The surface this nanobody covers has three parts: a short helix with the loop leading into it, an exposed strand, and a loop rich in aromatic side chains. It belongs to a GNAT family acetyltransferase from Bacillota. Every structure and binding effect I describe comes from computation, with no measurement behind it.

Here is the target: MIERVLPFQFIKKSPLYGSYQGMNYRVTEMKGQLEVCTFPGPFAFWHTPEEKKTYQYFDYTEEGYEQAIQYLNEAWEAKDWR

And here is the starting nanobody: QVQLVESGGGLVQAGGSLRLSCAASGRTSSINLMGWFRQAQGKEREFVATIDVRDGDTYYTNSVKGRFTISRDDATNTVYLQMNSLKPEDTAIYYCAAYRLPLEDDYYMTVTRVYWGQGTQVTVSS

Co-folded model of the target and the binder:
């Protein structure tokens, strides 16, 4: 299970970069929303082709951040990332 | 590697003050954020305050705004938490945290990493 490692209060200043069993992700503030990107390895976000990235957006709130973490776990379960 | 050592905890009466220190050592040039968390007995660890070591911006949880001040001494890689007007509800183990973000020039995926201190006990008596 993907767990919250960066408190919500930090997201605007510090994008969360994570990886779980083949699924890489970035959670960041973007234009007033939480932007969640999932992408395959092995390359860093900025070296991964855009066609391999999937984006989802949530409200920029504590509740939206909880939903973002839940979404990451659902995205991992939805396909084989390994 | 980054090591964090907290100090300054203790026993204080309600209304009193304490100043916590967190000295960082090791590969500290890669740390972008430092902060304080606390954990009261039987509760989850909660965010207290953070400072962005690059520009000095600070954030506080609502329950400590106006009473606690986080600051940093660049020369000593030390972060401080000045705690004023302490309440029994502030009783907890206080942990220093430091965060390292991946650099944009990294070719392969790396992850946000957090480092924790061992904690220092703060007890506020009524």
């Amino acid at each position: 299970m993907i767990e919250r490692v960066l408190p919500f209060q930090f997201i605007k200043k510090s994008p969360l970069y994570g990886s779980y069993q083949g699924m890489n992700y970035r959670v960041t503030e973007m234009k007033g929303q939480l932007e969640v990107c999932t992408f395959p390895g092995p390359f860093a976000f900025w070296h991964t082709p855009e066609e391999k990235k999937t984006y989802q957006y949530f409200d920029y709130t504590e509740e939206g951040y909880e939903q973002a973490i839940q979404y990451l776990n659902e995205a991992w379960e939805a396909k084989d990332w390994r | 590697q980054v090591q964090l050592v907290e100090s300054g905890g203790g026993l204080v009466q309600a209304g009193g003050s304490l100043r916590l220190s967190c000295a960082a050592s090791g590969r500290t040039s890669s740390i972008n954020l430092m902060g304080w968390f606390r954990q009261a007995q039987g509760k989850e660890r909660e965010f207290v305050a953070t400072i962005d070591v690059r520009d000095g911006d600070t954030y506080y949880t609502n329950s400590v705004k106006g009473r606690f001040t986080i600051s940093r001494d660049d020369a000593t890689n030390t972060v401080y938490l000045q705690m004023n007007s302490l309440k029994p509800e502030d009783t907890a183990i206080y942990y220093c945290a430091a965060y390292r973000l991946p650099l944009e020039d990294d070719y392969y995926m790396t992850v946000t990493r957090v480092y924790w201190g061992q904690g220092t006990q703060v007890t506020v008596s009524s």

I number each chain sequentially, without an antibody numbering scheme. The target's helix offers Phe10 and Lys13, its strand Leu16 and Tyr17, and its aromatic loop runs from Pro42 to His47. The binder's CDR2 faces the helix, while CDR3 reaches all three parts. Mutations are always in the binder, and each mutant is compared with the working design, the best so far.

We begin with asparagine in place of Thr50, isoleucine in place of Tyr107 and glycine in place of Tyr108. The threonine touches target Phe10, and the tyrosines cover target Pro42, Phe43 and His47. If I had to sum up the prediction in a word, it'd be worse. Asn50 still meets Phe10, but Ile107 loses His47 and Gly108 only grazes the loop. Stripping away that aromatic cover probably costs something.

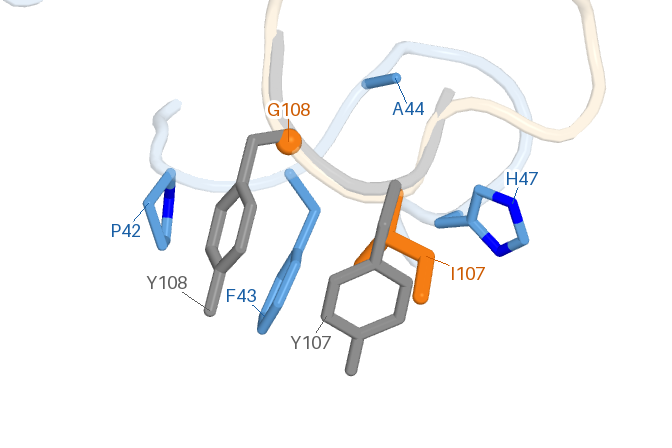
Isoleucine in place of Tyr107 and glycine in place of Tyr108 near target Pro42, Phe43 and His47, with old side chains gray, new ones orange and target residues blue. Dashes in these pictures mark polar contacts in a single prediction; the discussion ignores those that don't recur across predictions.

Now take phenylalanine in place of Leu101, glutamate in place of Tyr107 and valine in place of Met109. The old residues touch, respectively, target Ser14 and Pro15; Phe43 and His47; and a patch including Tyr17 and Asn24. This mutant is predicted to associate more readily, and becomes the working design. Phe101 reaches target Leu6, Val109 sits against Asn24 and Pro42, and the backbone hydrogen bonds to the aromatic loop survive. Binder Tyr99 and Val114 also gain target Val5, so better hydrophobic coverage may explain the improvement.

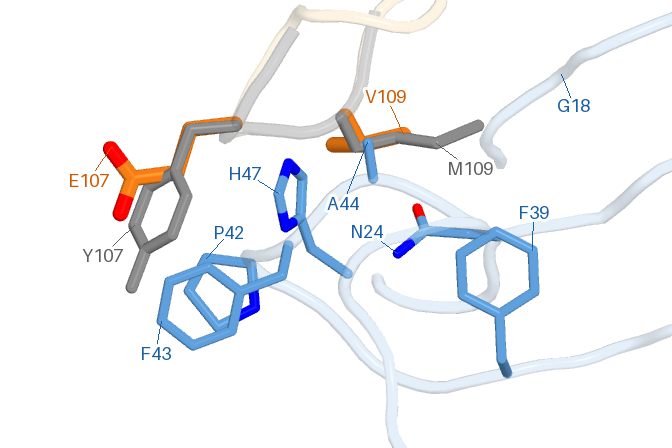
Valine in place of Met109 and glutamate in place of Tyr107, with target Asn24, Pro42 and Phe43.

Next come glycine in place of Asp52, proline in place of Arg54, glutamate in place of Asp55 and phenylalanine in place of Leu103. Both aspartates form salt bridges with target Lys13, the arginine hydrogen-bonds to Lys13 and Ser14, and the leucine skims Trp46. For this binder, predicted association is disfavored. Glu55 keeps its bridge, but Gly52 and Pro54 give up their polar contacts, the likely cost.

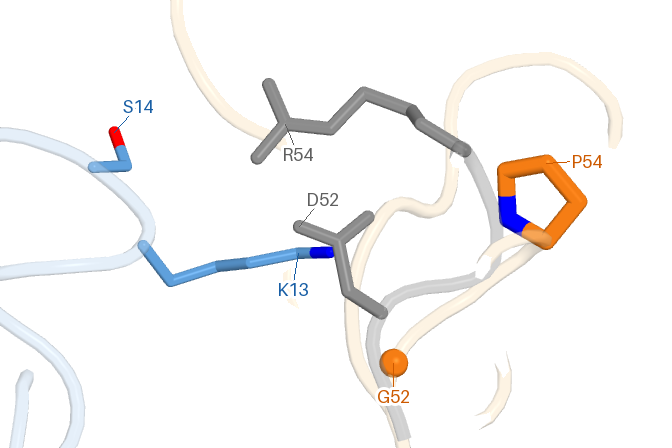
Proline in place of Arg54 and glycine in place of Asp52, beside target Lys13 and Ser14.

Consider phenylalanine in place of Tyr99, serine in place of Leu103, glycine in place of Asp106 and leucine in place of Thr112. Tyr99 lies against target Val5, Leu6, Pro7 and Phe10; Leu103 skims Trp46, which Asp106 bonds through backbone; Thr112 meets Leu16 and Tyr17. In a word, the prediction is better, and we carry all four forward. Phe99 keeps Val5 and Leu6, while Ser103 and Gly106 make little contact. Leu112 retains the backbone pairing with Tyr17 and offers Leu16 a greasier partner, which may help, though no mutation is tested alone.

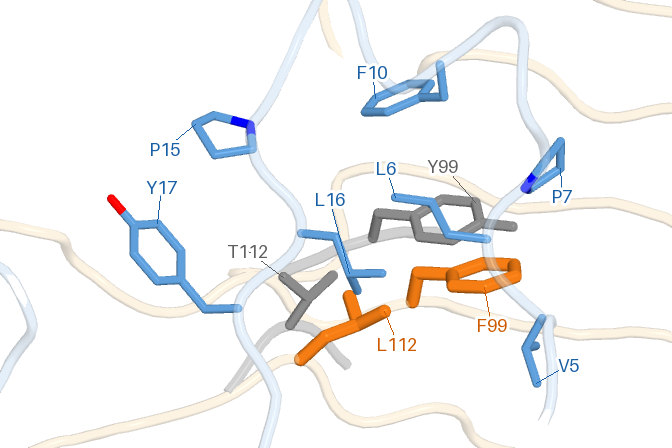
Phenylalanine in place of Tyr99 and leucine in place of Thr112, with target Val5, Leu6, Leu16 and Tyr17.

Then we have glutamate in place of Asp52, alanine in place of Tyr59, glutamine in place of Glu104 and threonine in place of Glu107. Asp52 and Tyr59 hold target Phe10 and Lys13, Glu104 hydrogen-bonds to Tyr17 and Trp46, and Glu107 now touches Phe43 and His47. The mutant is expected to associate far less readily. No reliable pose emerges, so I can only suspect that too many anchors are disturbed together.

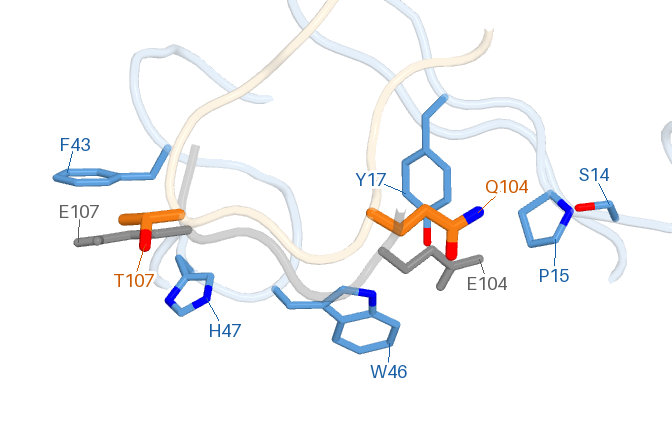
Threonine in place of Glu107 and glutamine in place of Glu104, near target Tyr17, Phe43, Trp46 and His47.

Try leucine in place of Asp57, lysine in place of Gly106 and proline in place of Leu112. Asp57 bridges to target Lys13, Gly106 brushes Ala44 and His47, and Leu112 pairs with the strand. Predicted association is strongly disfavored, and the binder's placement is uncertain. Leucine cannot form a salt bridge and proline has no backbone NH to donate, so either could be responsible.

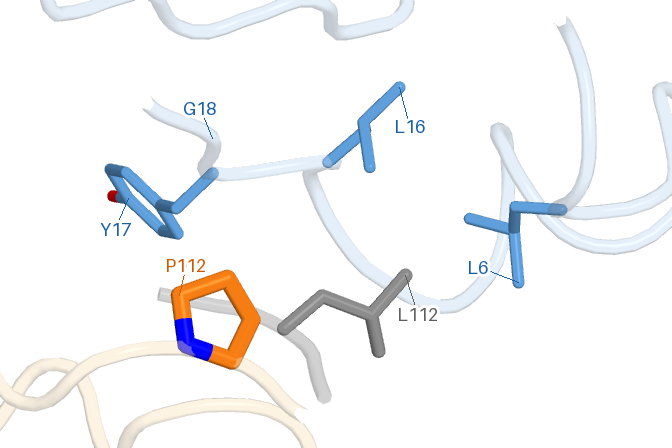
Proline in place of Leu112, laid onto the earlier design's pose, with target Leu16, Tyr17 and Gly18.

Here we put valine in place of Leu33, phenylalanine in place of Tyr59, isoleucine in place of Phe99 and arginine in place of Asp105. Leu33 touches target Phe10, Tyr59 hydrogen-bonds to Lys13, Phe99 covers Val5 and Leu6, and Asp105 has no steady partner. My summary of the prediction: much worse. Most packing persists, but Phe59 lacks the hydroxyl for that bond, and binder Trp116 leaves target Val5. These losses may explain only part of the drop.

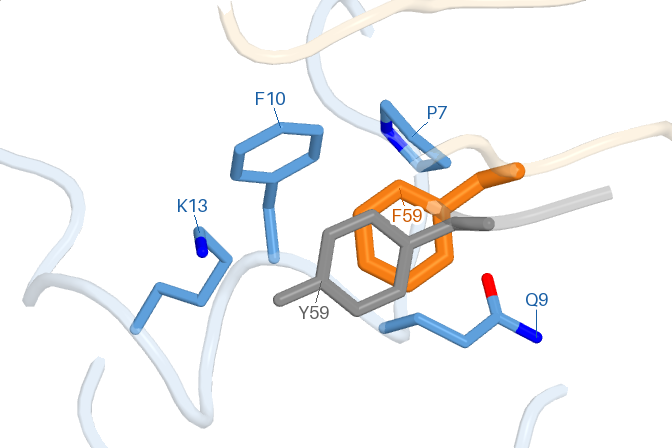
Phenylalanine in place of Tyr59, facing target Gln9, Phe10 and Lys13.

Now tyrosine goes in place of Phe101, glutamine in place of Asp105 and isoleucine in place of Val109. Phe101 spans target Leu6, Phe10 and Ser14, Asp105 is free, and Val109 touches Asn24. This mutant is modelled to associate less readily. Ile109 gains contacts, yet Tyr101 keeps only Ser14, and binder Tyr59 loses its bond to target Lys13. Perhaps a hydroxyl is unwelcome against that hydrophobic patch.

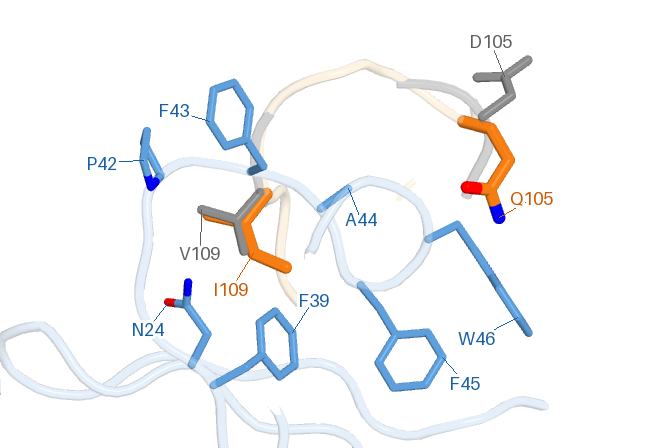
Isoleucine in place of Val109 and glutamine in place of Asp105, with target Asn24, Phe39, Pro42 and Ala44.

Take leucine in place of Arg54, methionine in place of Glu104 and lysine in place of Val109. Arg54 sits near the like charge of target Lys13, Glu104 bonds to Tyr17 and Trp46, and Val109 meets Asn24 and Pro42. For this binder, computed association is heavily disfavored, with no trustworthy pose. Losing the glutamate's hydrogen bonding, or forcing a charge into the valine's place, could outweigh any relief from repulsion.

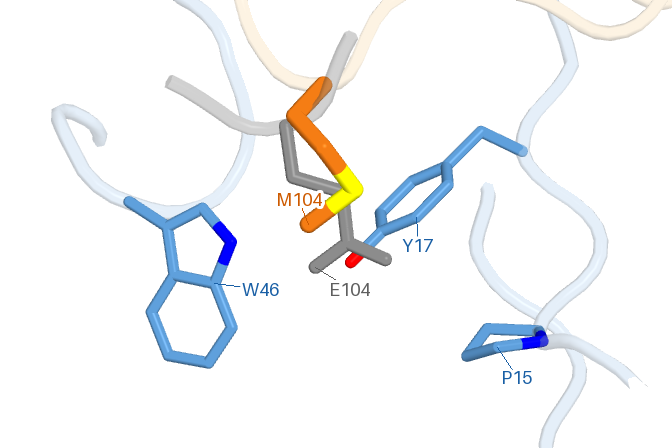
Methionine in place of Glu104, near target Pro15, Tyr17 and Trp46.

Next are tyrosine in place of Pro102, serine in place of Asp105 and aspartate in place of Gly106. The proline rests on target Tyr17, Asp105 has no lasting contact, and the glycine brushes the aromatic loop. The prediction, briefly, is far worse, and the complex is poorly defined. Earlier designs accommodate Asp106, so I lean toward the loss of proline, which may shape CDR3.

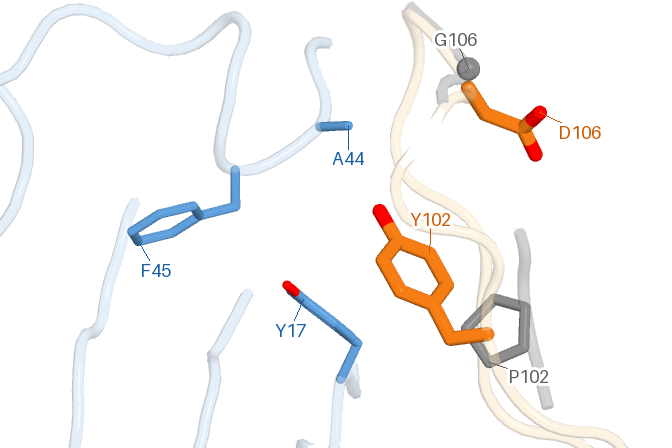
Tyrosine in place of Pro102 and aspartate in place of Gly106, with target Tyr17, Ala44 and Phe45.

Suppose we put isoleucine in place of Gly106, Glu107 and Val114 alike. The first two border the target's aromatic loop, and the valine touches target Val5. The mutant is predicted to associate much less readily. Ile107 loses His47, and elsewhere binder Glu104 leaves target Tyr17 while binder Tyr59 loses its bond to Lys13. Branched side chains may distort CDR3, with effects beyond the mutated sites.

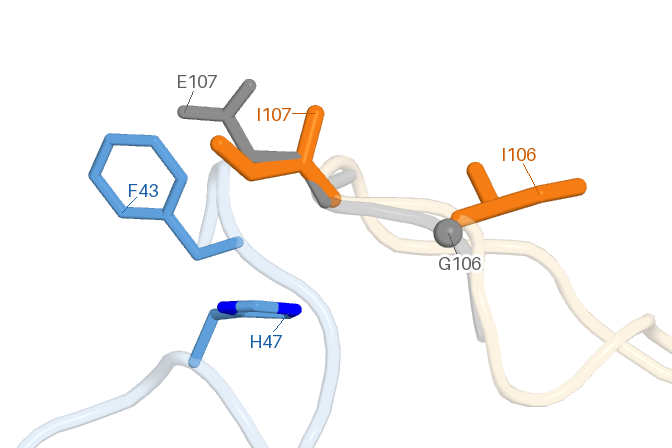
Isoleucine in place of Glu107 and Gly106, beside target Phe43 and His47.

Now consider glutamine in place of Asp55, isoleucine in place of Glu104 and methionine in place of Val114. The old residues engage, respectively, target Lys13; Tyr17 and Trp46; and Val5. Modelled association is strongly disfavored, and no dependable pose appears. Removing two carboxylates that both have polar partners is a plausible cause.

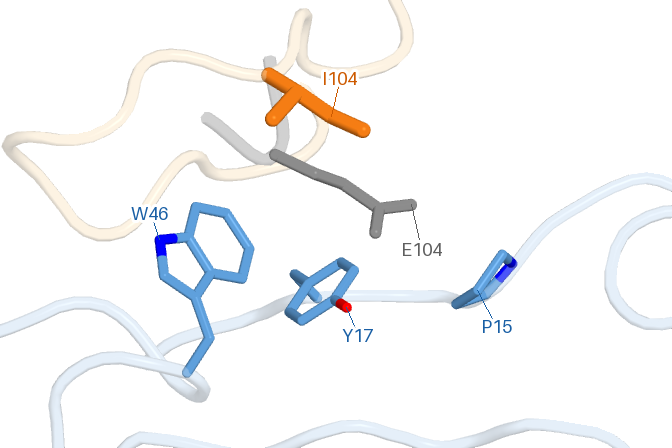
Isoleucine in place of Glu104, near target Pro15, Tyr17 and Trp46.

Then come glycine in place of Phe101, glutamate in place of Tyr108 and glycine in place of Val109. These residues cover target Leu6 and Phe10, Pro42 and Phe43, and Asn24. I'd sum up this prediction as much worse. The binder finds no convincing position, presumably because so much nonpolar surface disappears and two glycines loosen CDR3.

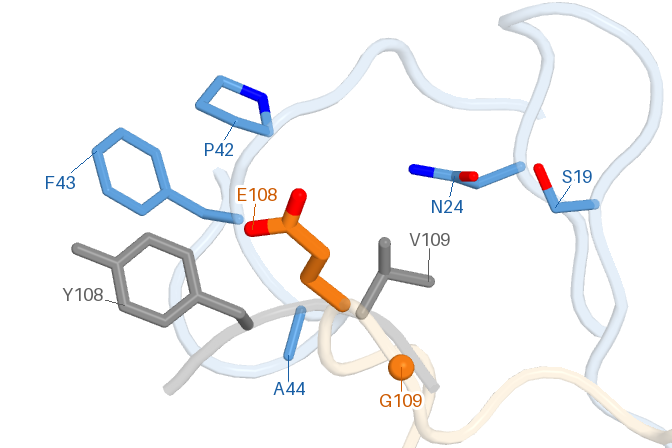
Glutamate in place of Tyr108 and glycine in place of Val109, with target Asn24, Pro42 and Phe43.

We move to leucine in place of Pro102, isoleucine in place of Val111 and methionine in place of Leu112, all lying along the target strand between Leu16 and Ser19. This mutant is computed to associate far less readily, without a reliable pose. All three stay hydrophobic, which suggests that the strand demands a particular shape, or that the proline's rigidity matters.

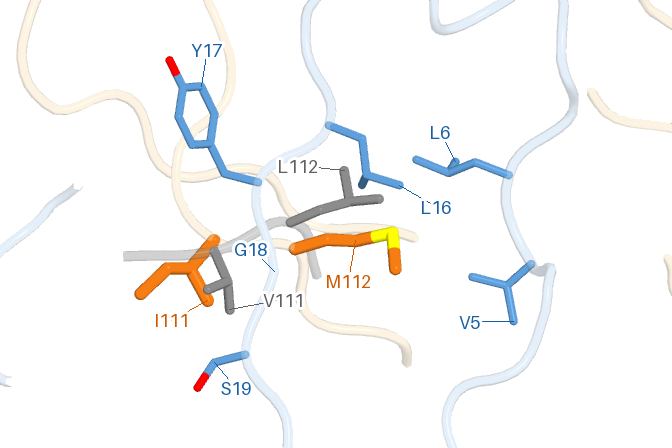
Methionine in place of Leu112 and isoleucine in place of Val111, along target Leu16 to Ser19.

Here are methionine in place of Asp52, phenylalanine in place of Tyr59 and glycine in place of Val109. The first two give target Lys13 a salt bridge and a hydrogen bond, and the valine touches Asn24. Predicted association is heavily disfavored, and the pose is unresolved. Neither methionine nor phenylalanine can supply those bonds, which probably contributes.

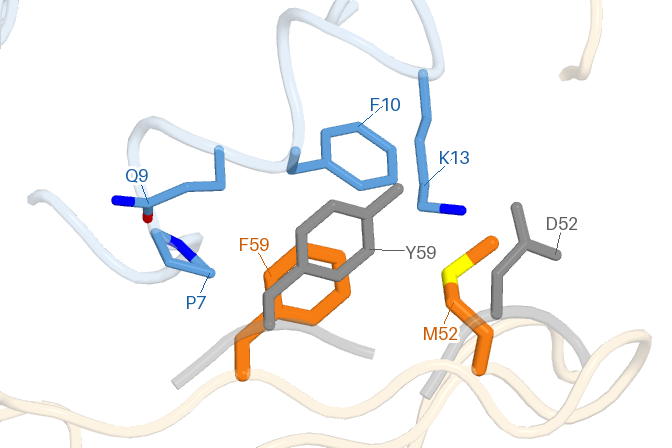
Phenylalanine in place of Tyr59 and methionine in place of Asp52, near target Phe10 and Lys13.

Try glutamate in place of Asp55, alanine in place of Gly106 and glutamine in place of Val111. Asp55 bridges to target Lys13, Gly106 skims the aromatic loop, and Val111 lies across Tyr17, Gly18 and Ser19. The predicted verdict is far worse. Gln111 keeps only Ser19, Glu55 loses the bridge, and several binder contacts with target Phe10 vanish. Glu55 held that bridge in an earlier mutant, so I suspect a poor fit at the strand shifts the binder.

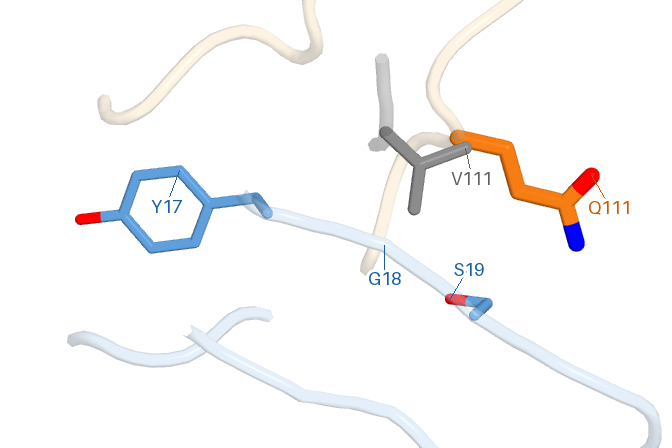
Glutamine in place of Val111, against target Tyr17, Gly18 and Ser19.

Now take threonine in place of Val53, serine in place of Thr110 and lysine in place of Arg113. Thr110 grazes target Tyr17, and the others have no steady partner. The mutant is expected to associate more readily, and becomes the working design. The contacts are essentially unchanged and do not explain the gain.

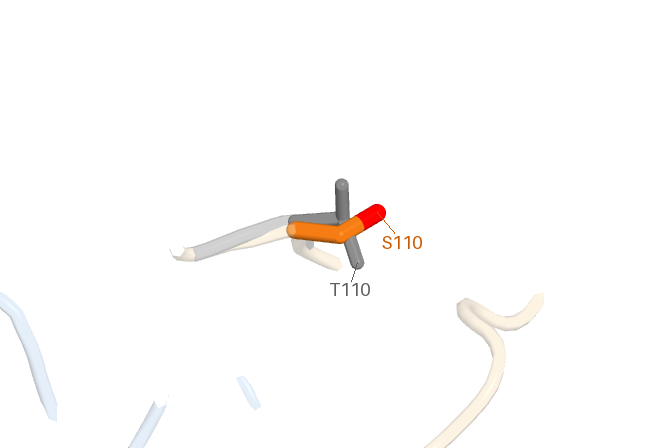
Serine in place of Thr110, with no target residue close enough to be drawn.

Next we put phenylalanine in place of Asn32, tryptophan in place of Phe99 and threonine in place of Tyr108. Asn32 skims target Phe10, Phe99 covers Val5 and Leu6, and Tyr108 covers Pro42 and Phe43. For this binder, computed association is strongly disfavored. Trp99 gains a hydrogen bond to Val5's backbone, but both it and binder Phe101 lose Leu6, and Thr108 hardly reaches the loop. Crowding at one site and lost cover at the other seem likely.

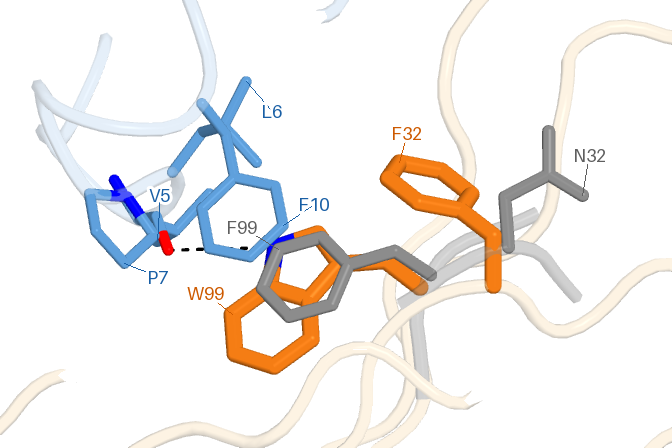
Tryptophan in place of Phe99 and phenylalanine in place of Asn32, with target Val5, Leu6, Pro7 and Phe10.

Consider alanine in place of Asp55, asparagine in place of Phe101 and tryptophan in place of Ser110. Asp55 pairs with target Lys13, Phe101 spans Leu6, Phe10 and Ser14, and Ser110 brushes Tyr17. Put shortly, the prediction is much worse, with no credible pose. Sacrificing both a salt bridge and a hydrophobic anchor could account for it.

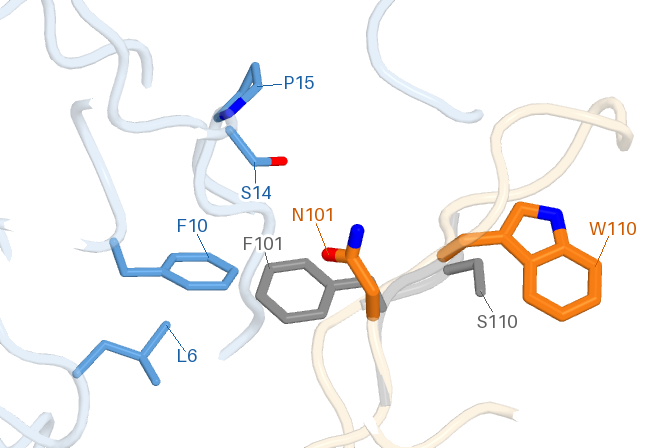
Asparagine in place of Phe101 and tryptophan in place of Ser110, with target Leu6, Phe10 and Ser14.

The best design overall is therefore the one carrying Thr53, Phe99, Phe101, Ser103, Gly106, Glu107, Val109, Ser110, Leu112 and Lys113. It is predicted to bind far better than the start, with a confidently modelled interface.

Its sequence is: QVQLVESGGGLVQAGGSLRLSCAASGRTSSINLMGWFRQAQGKEREFVATIDTRDGDTYYTNSVKGRFTISRDDATNTVYLQMNSLKPEDTAIYYCAAFRFPSEDGEYVSVLKVYWGQGTQVTVSS

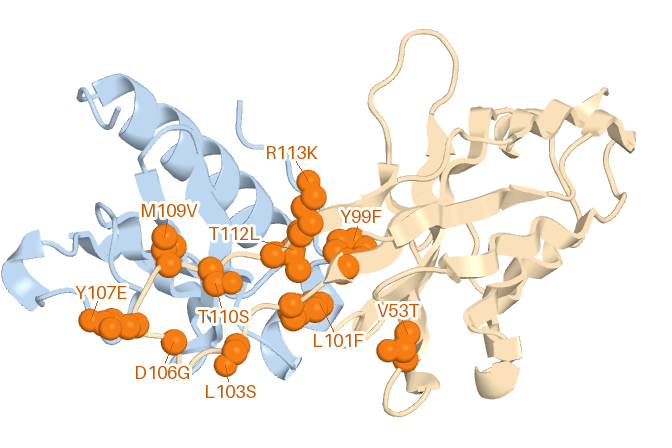
The whole final complex, with the target pale blue, the binder pale orange and side chains that differ from the start as orange spheres.

So what does this target want? Remembering that the mutations come in groups, the predictions favor surrounding target Lys13 with binder Asp52, Asp55, Asp57 and the hydroxyl of Tyr59. They favor phenylalanines at binder positions 99 and 101 over target Val5, Leu6 and Phe10. Along the target strand, they favor binder Pro102, a hydrogen-bonding Glu104, a compact Val111 and a Leu112 whose backbone pairs with Tyr17. At the aromatic loop, they favor the ring of binder Tyr108, a small Gly106, and backbone hydrogen bonds from Glu107 and Val109. They disfavor taking polar partners from target Lys13, trading the binder's hydrophobic anchors for glycine or polar side chains, and adding bulk where CDR3 already fits.